# Recognition of a DUF2849 protein by a minibinder

A lone histidine sits in a loop of the target, a DUF2849 domain-containing protein from Hyphomicrobiales, between an arginine and a helix rich in alanine and glutamate. Its ring can both donate and accept hydrogen bonds.

Target sequence: MVVKVLTANRLIDGQAVWLGADGSWQETIDGALVARHVEAVEALEDAGKVAAKANLVVDVNVIDVEEREEGLYPIRLRERIRLSGPTIVTFGDLPLEKPELKRAS

Starting minibinder, 63 residues: MKKKIKELYEKNKKEIDKYFKDKKISDIARKIFLYNILAESGISKKESHYYFLAFFKYIKSLQ

Here is the predicted structure of the unmutated complex.
């Protein structure tokens, strides 16, 4: 089933975070507060606006996730990439000019 | 409506009591939790806020 969670980047260090059920911004999607109904989604959106106005987070987004037995699985690829924590250099926006490509055999 | 609210509380008693007794749980989380319960029970969006207020009041009366 597809549900909604609230994600953002922490202002002080840029870390990808998700709003947890205890009201804290967590560095993992596990335990993220899930909204299954339009009223609950509106409440998530309001919480995000408050946090951004208080300068706690930036780039607040409500995203679609699928509930699986193993945990929450974001529908969009870029959101799945954010789960792993490490910064990923985006090659899709630029020509592949790096020397590493010439060494691939 | 009171009968419906009591039924929803009894069905979800363990989780509701945990959410409302644990001071670490935010009020926004409690609000979202109750709205999710109401949606699962088939309460329409139009009636959702009215049921939420009654549900919240009922739970508080038990504490």
């Amino acid at each position: 089933m597809v549900v909604k969670v609230l994600t953002a980047n922490r202002l002080i260090d840029g870390q990808a975070v998700w709003l947890g059920a205890d009201g804290s911004w967590q560095e993992t999607i596990d335990g993220a507060l899930v909204a299954r109904h339009v009223e609950a989604v509106e409440a998530l959106e309001d919480a995000g606006k408050v946090a951004a106005k208080a300068n706690l987070v930036v780039d607040v987004n409500v995203i679609d996730v699928e509930e699986r037995e193993e945990g929450l699985y974001p529908i969009r690829l870029r959101e799945r990439i954010r789960l792993s924590g490490p910064t990923i250099v985006t090659f899709g926006d630029l020509p592949l000019e790096k020397p590493e490509l010439k060494r691939a055999s | 409506m009171k009968k419906k609210i009591k039924e929803l509380y009894e069905k979800n008693k363990k989780e509701i009591d945990k959410y409302f007794k644990d001071k670490k749980i935010s009020d926004i989380a409690r609000k979202i939790f109750l709205y999710n319960i109401l949606a699962e029970s088939g309460i329409s969006k139009k009636e959702s806020h009215y049921y939420f207020l009654a549900f919240f009041k009922y739970i508080k009366s038990l504490q």

All structures and binding effects described here are computed, and none is measured. Each mutant alters the binder and is compared with the baseline, the best design so far.

## The binder's second helix and the loop before it

The starting design has no reliably placed interface, so its contacts are unknown. The first mutant changes S to D at position 26, in the loop, and I to Y at position 32, in the second helix. It scores below the baseline, and its placement is too uncertain to suggest why.

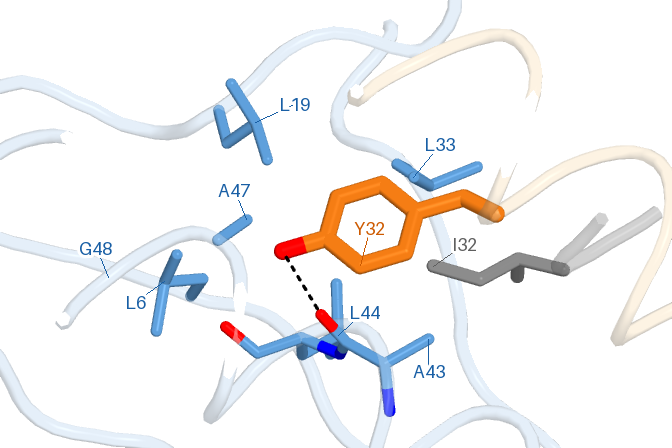
I to Y at position 32, with the old side chain gray, the new one orange, and target residues including L33, A43 and L44 blue. The close-ups each come from a single predicted structure, whose polar contacts are dashed; the discussion ignores those that don't recur across predictions.

Another mutant changes I to E at position 28 and N to Y at position 36, both in the second helix. Predicted binding is weaker, again with no dependable contacts to interpret.

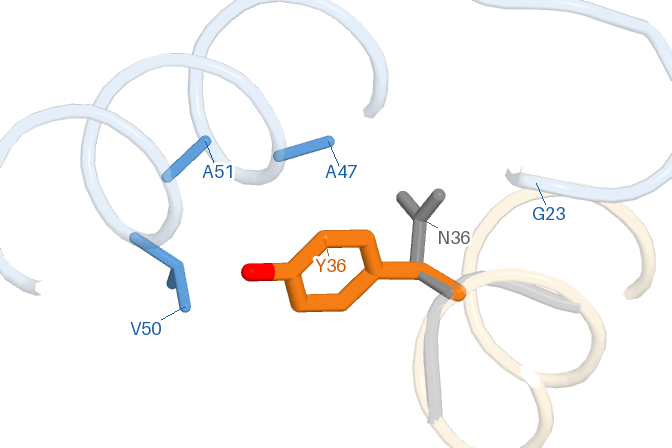
N to Y at position 36, with the old binder overlaid on the new pose and target G23, A47, V50 and A51 shown.

In the same helix, I to L at position 32 comes with A to D at position 39. The pair is predicted to be harmful, and the docking remains unresolved.

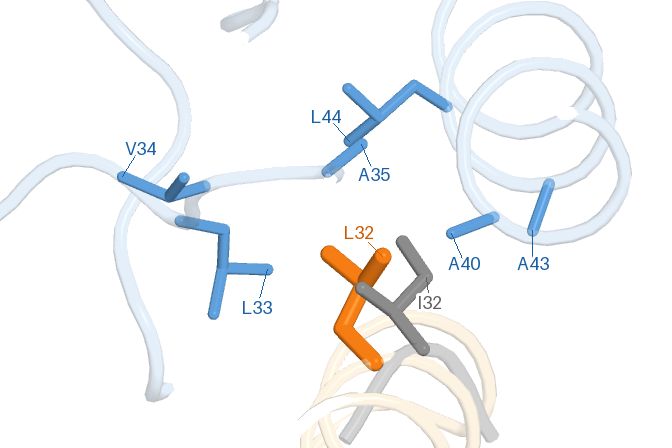
I to L at position 32, with target residues including L33, A35, A40 and L44.

Next come K to R at position 24, in the loop, and A to G at position 39. This mutant scores far above the starting design and becomes the baseline. It now has a defined placement, with R24 grazing target A21 and D22, and G39 grazing target H37. Losing a methyl group may let the helix approach the histidine, although neither change is tested alone.

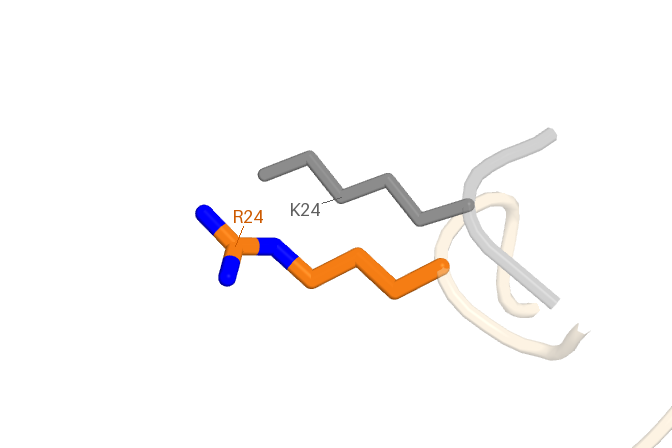
K to R at position 24, with no target residue near enough to draw.

## The target's A21 loop and nonpolar patch

Binder S26 hydrogen-bonds to the backbone of target A21, while S48, in the third helix, rests against target E39. With S to E at position 26 and S to K at position 48, predicted binding is far weaker. E26 bonds instead to the backbone of target D22 and touches G23, and K48 gains a salt bridge to target E39. The binder appears to slip, since its A29 leaves target A21 and its E40 loses a backbone hydrogen bond to target H37.

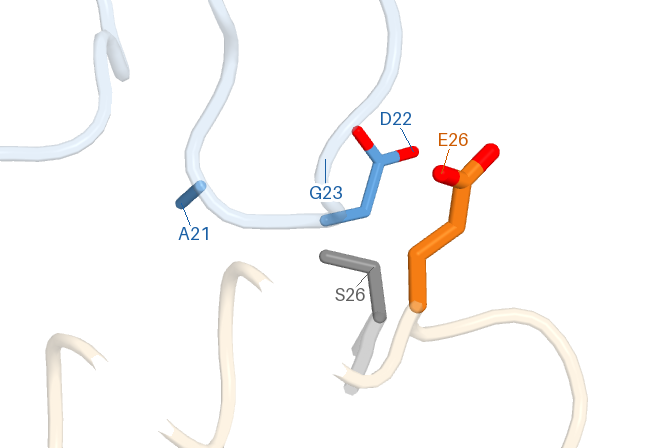
S to E at position 26, with target A21, D22 and G23.

Binder I28 lies against target A43 and A47, and binder A29 against target A21 and L33. Changing I to P at position 28 and A to P at position 29 is predicted to be very harmful. P28 makes no lasting contact, P29 moves to target G23, and binder S26 loses its bonds to target A21. Proline lacks an amide hydrogen and restricts the backbone, so two together probably distort the start of the helix.

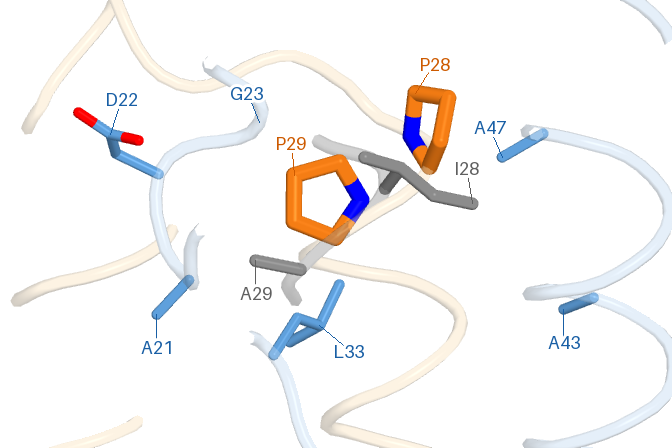
I to P at position 28 and A to P at position 29, with target residues including A21, G23, L33 and A47.

Binder I32 nestles among target L33, A35, A40, A43 and L44. A mutant combining I to V at position 32 with I to T at position 28 scores above the baseline and replaces it. Both smaller residues give up target A43 but keep their other partners. Less bulk may seat the helix more comfortably, though either change could be responsible.

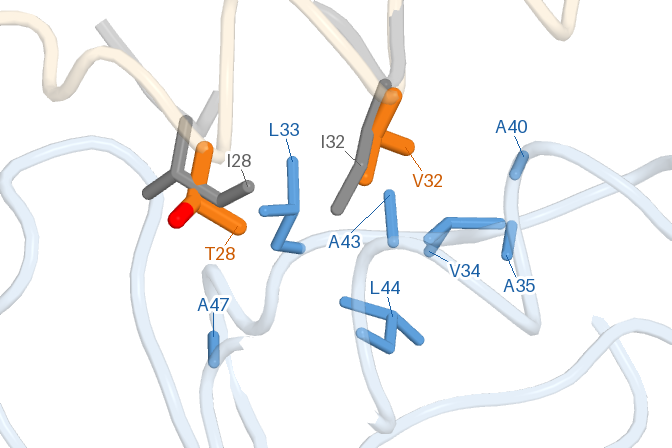
I to V at position 32 and I to T at position 28, with target residues including L33, A40, L44 and A47.

## The target's histidine and acidic helix

Binder E40 hydrogen-bonds to target H37, while binder K45 touches target V38 and E39 and pairs with E42. The changes are E to D at position 40 and K to R at position 45. Predicted binding is stronger, and both are carried forward. D40 keeps the histidine bonds and adds a salt bridge to target R36, and R45 adds one to target E39. Better charge pairing at either site is a plausible reason.

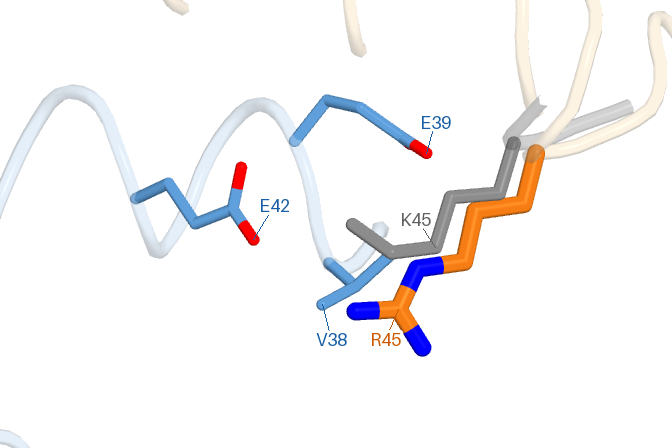
K to R at position 45, with target V38, E39 and E42.

Binder I43, in a loop, has no persistent target contact, and S48 touches target E39. Changing I to V at position 43 and S to A at position 48 is predicted to be harmless but no help, so the baseline stays. V43 remains uninvolved and A48 still meets target E39, suggesting that the serine hydroxyl is dispensable.

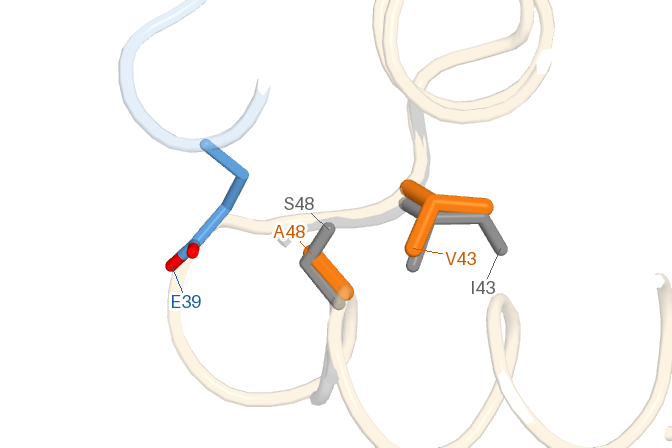
S to A at position 48 and I to V at position 43, with target E39.

S to A at position 48 returns with K to M at position 2, a first-helix site outside the interface. The mutant scores about level with the baseline and is not kept. Its contacts are likewise unchanged.

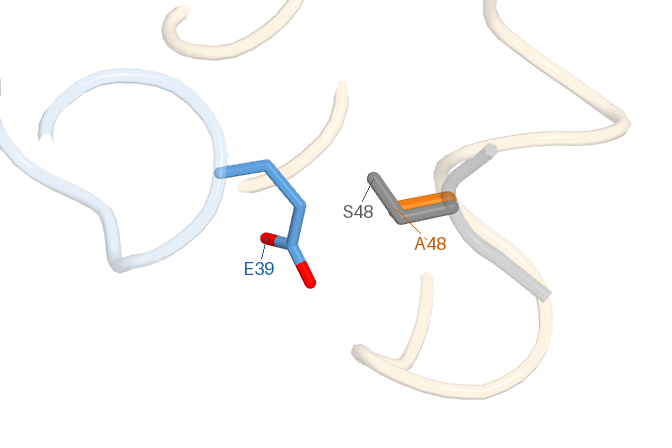
S to A at position 48, with target E39.

Binder Y35 lies across target E39 and A40. With Y to Q at position 35 and S to D at position 48, the design is far less likely to bind, by the model. No reliable placement remains. Both losing the ring and putting a carboxylate beside target E39 could contribute.

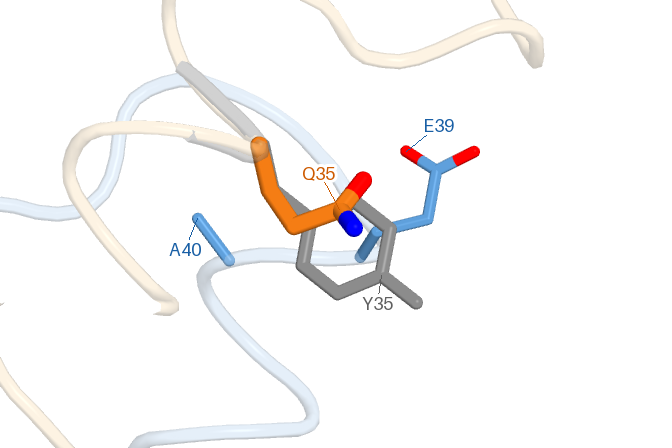
Y to Q at position 35, with target E39 and A40.

Y to N at position 35 is then paired with R to L at position 45, where arginine bridges target E39 and E42. The result scores below the baseline. N35 still touches target E39 and A40, but L45 forms no salt bridges and leaves target V38. Binder K31 and V32 also lose target A43 and A40, respectively, so looser packing may compound the lost charge.

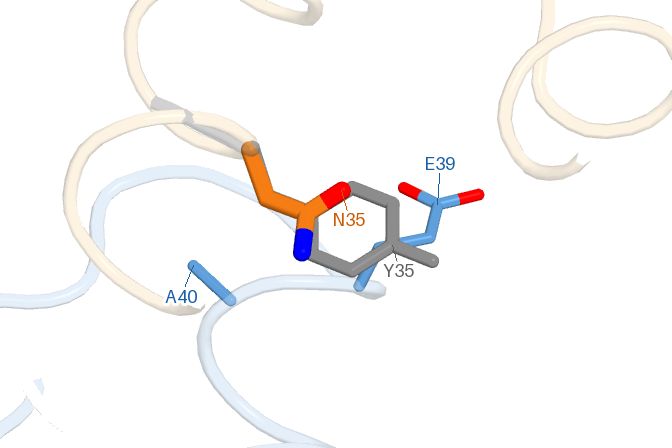
Y to N at position 35, with target E39 and A40.

Y to H at position 35 accompanies I to D at position 25, whose isoleucine only brushes target A21 and D22. Predicted binding weakens. H35 keeps the tyrosine's partners, but D25 holds no contact, and binder S26 and A29 let go of target A21. Repulsion from target D22 may displace the loop.

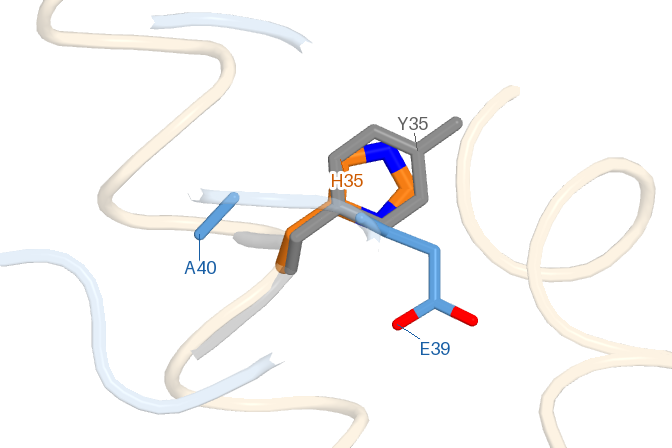
Y to H at position 35, with target E39 and A40.

## The centre of the interface and its flanks

Binder V32 sits among target L33, A35, A40 and L44, and G39 skims target H37. Changing V to Y at position 32 and G to S at position 39 gives a mutant that scores far below the baseline. It no longer docks in a defined way. Both changes add bulk where the chains meet, so crowding is a likely cause.

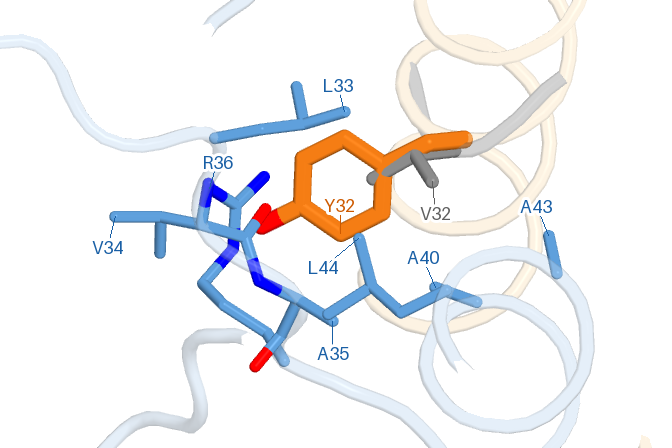
V to Y at position 32, with the mutant overlaid on the earlier design's pose and target residues including L33, A35, A40 and L44.

The next mutant changes R to K at position 45, the partner of target V38, E39 and E42, and E to Y at position 47, which has no regular partner. Predicted binding is essentially unchanged, and the baseline stands. K45 keeps the packing without the salt bridges, and Y47 finds no contact. Those bridges may therefore matter less than a long, positive side chain near the acidic helix.

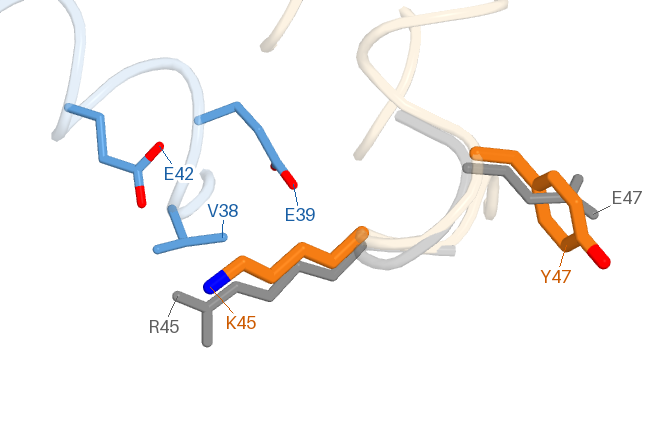
R to K at position 45 and E to Y at position 47, with target V38, E39 and E42.

Binder N36 hydrogen-bonds to the backbone of target V34 and R36. Together, N to E at position 36 and R to M at position 45 are predicted to be harmful. E36 gains packing, a bond to the target H37 backbone and a salt bridge to target R36, but loses target V34. M45 retains only target V38. The lost amide donor or the lost positive charge may outweigh the added contacts.

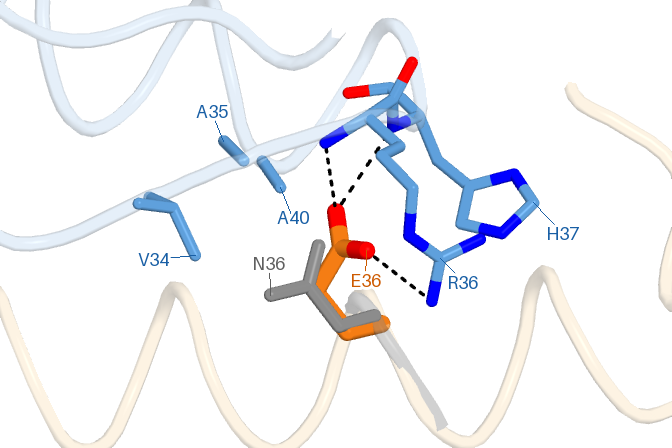
N to E at position 36, with target V34, A35, R36, H37 and A40.

K to M at position 2 is now combined with F to L at position 33, and neither old residue consistently touches the target. This mutant is more likely to bind, by the model, and becomes the baseline. The new residues also stay clear of the target, but binder I25 settles against target A21. Because M2 appears in an earlier neutral pair, L33 is the likelier cause, though the contacts offer little explanation.

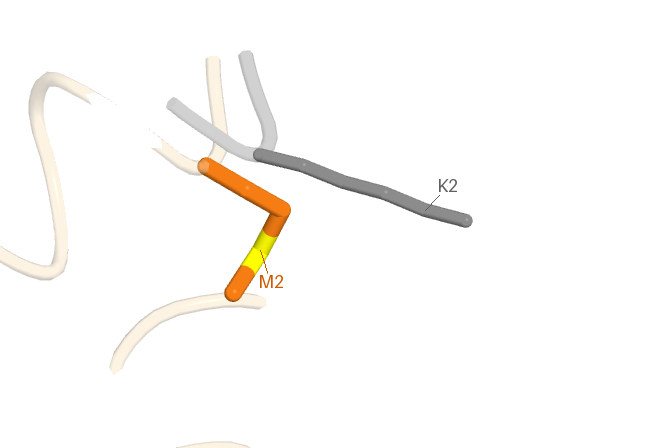
K to M at position 2, with no target residue within drawing range.

Binder Y19, in the first helix, lightly touches target A21. Y to V at position 19 comes with Y to H at position 35, over target E39 and A40. Predicted binding is weaker. V19 has no lasting contact, while H35 keeps both partners. Binder V32 shifts from target A40 to A43, and binder L33 reaches target L33, but I25 and S48 lose their packing. Either tyrosine may help hold the binder in register.

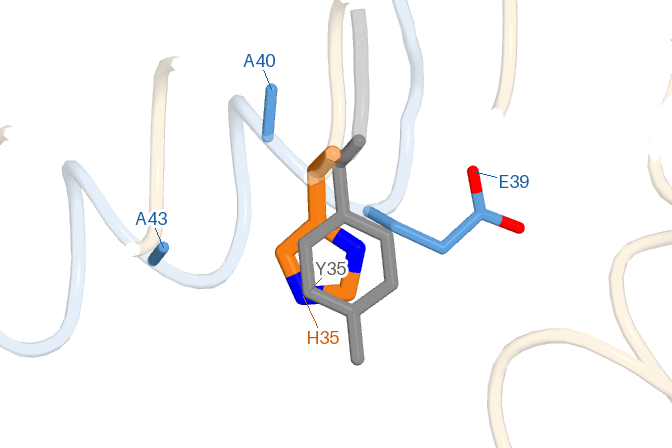
Y to H at position 35, with target E39, A40 and A43.

## The interface as a whole

The best design scores far above the start and has a confidently predicted interface. It carries M2, R24, T28, V32, L33, G39, D40 and R45.

Final sequence: MMKKIKELYEKNKKEIDKYFKDKRISDTARKVLLYNILGDSGISRKESHYYFLAFFKYIKSLQ

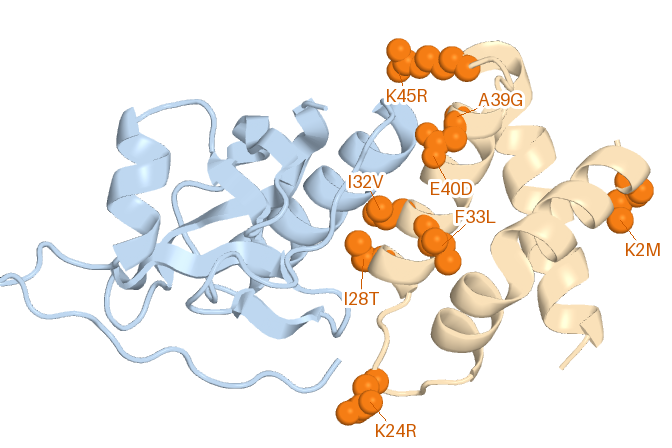
The final complex, with the target pale blue, the binder pale orange, and side chains that differ from the start as orange spheres.

The predictions favor a helix that presents compact side chains, T28, A29 and V32, to the target's nonpolar patch, with G39 leaving room beside target H37. They favor serine at binder position 26 and asparagine at 36 for bonding to the target backbone, and tyrosine at 35 for covering target E39 and A40. The preferred charges are complementary: aspartate at 40 for target R36 and H37, and arginine or lysine at 45 for the acidic helix. Serine or alanine suits position 48.

Although the evidence comes from paired changes, the predictions argue against prolines at binder positions 28 and 29, added bulk at 32 and 39, and acids at 25 and 26. They also disfavor smaller residues at 35, neutral ones at 45, and either charge at 48.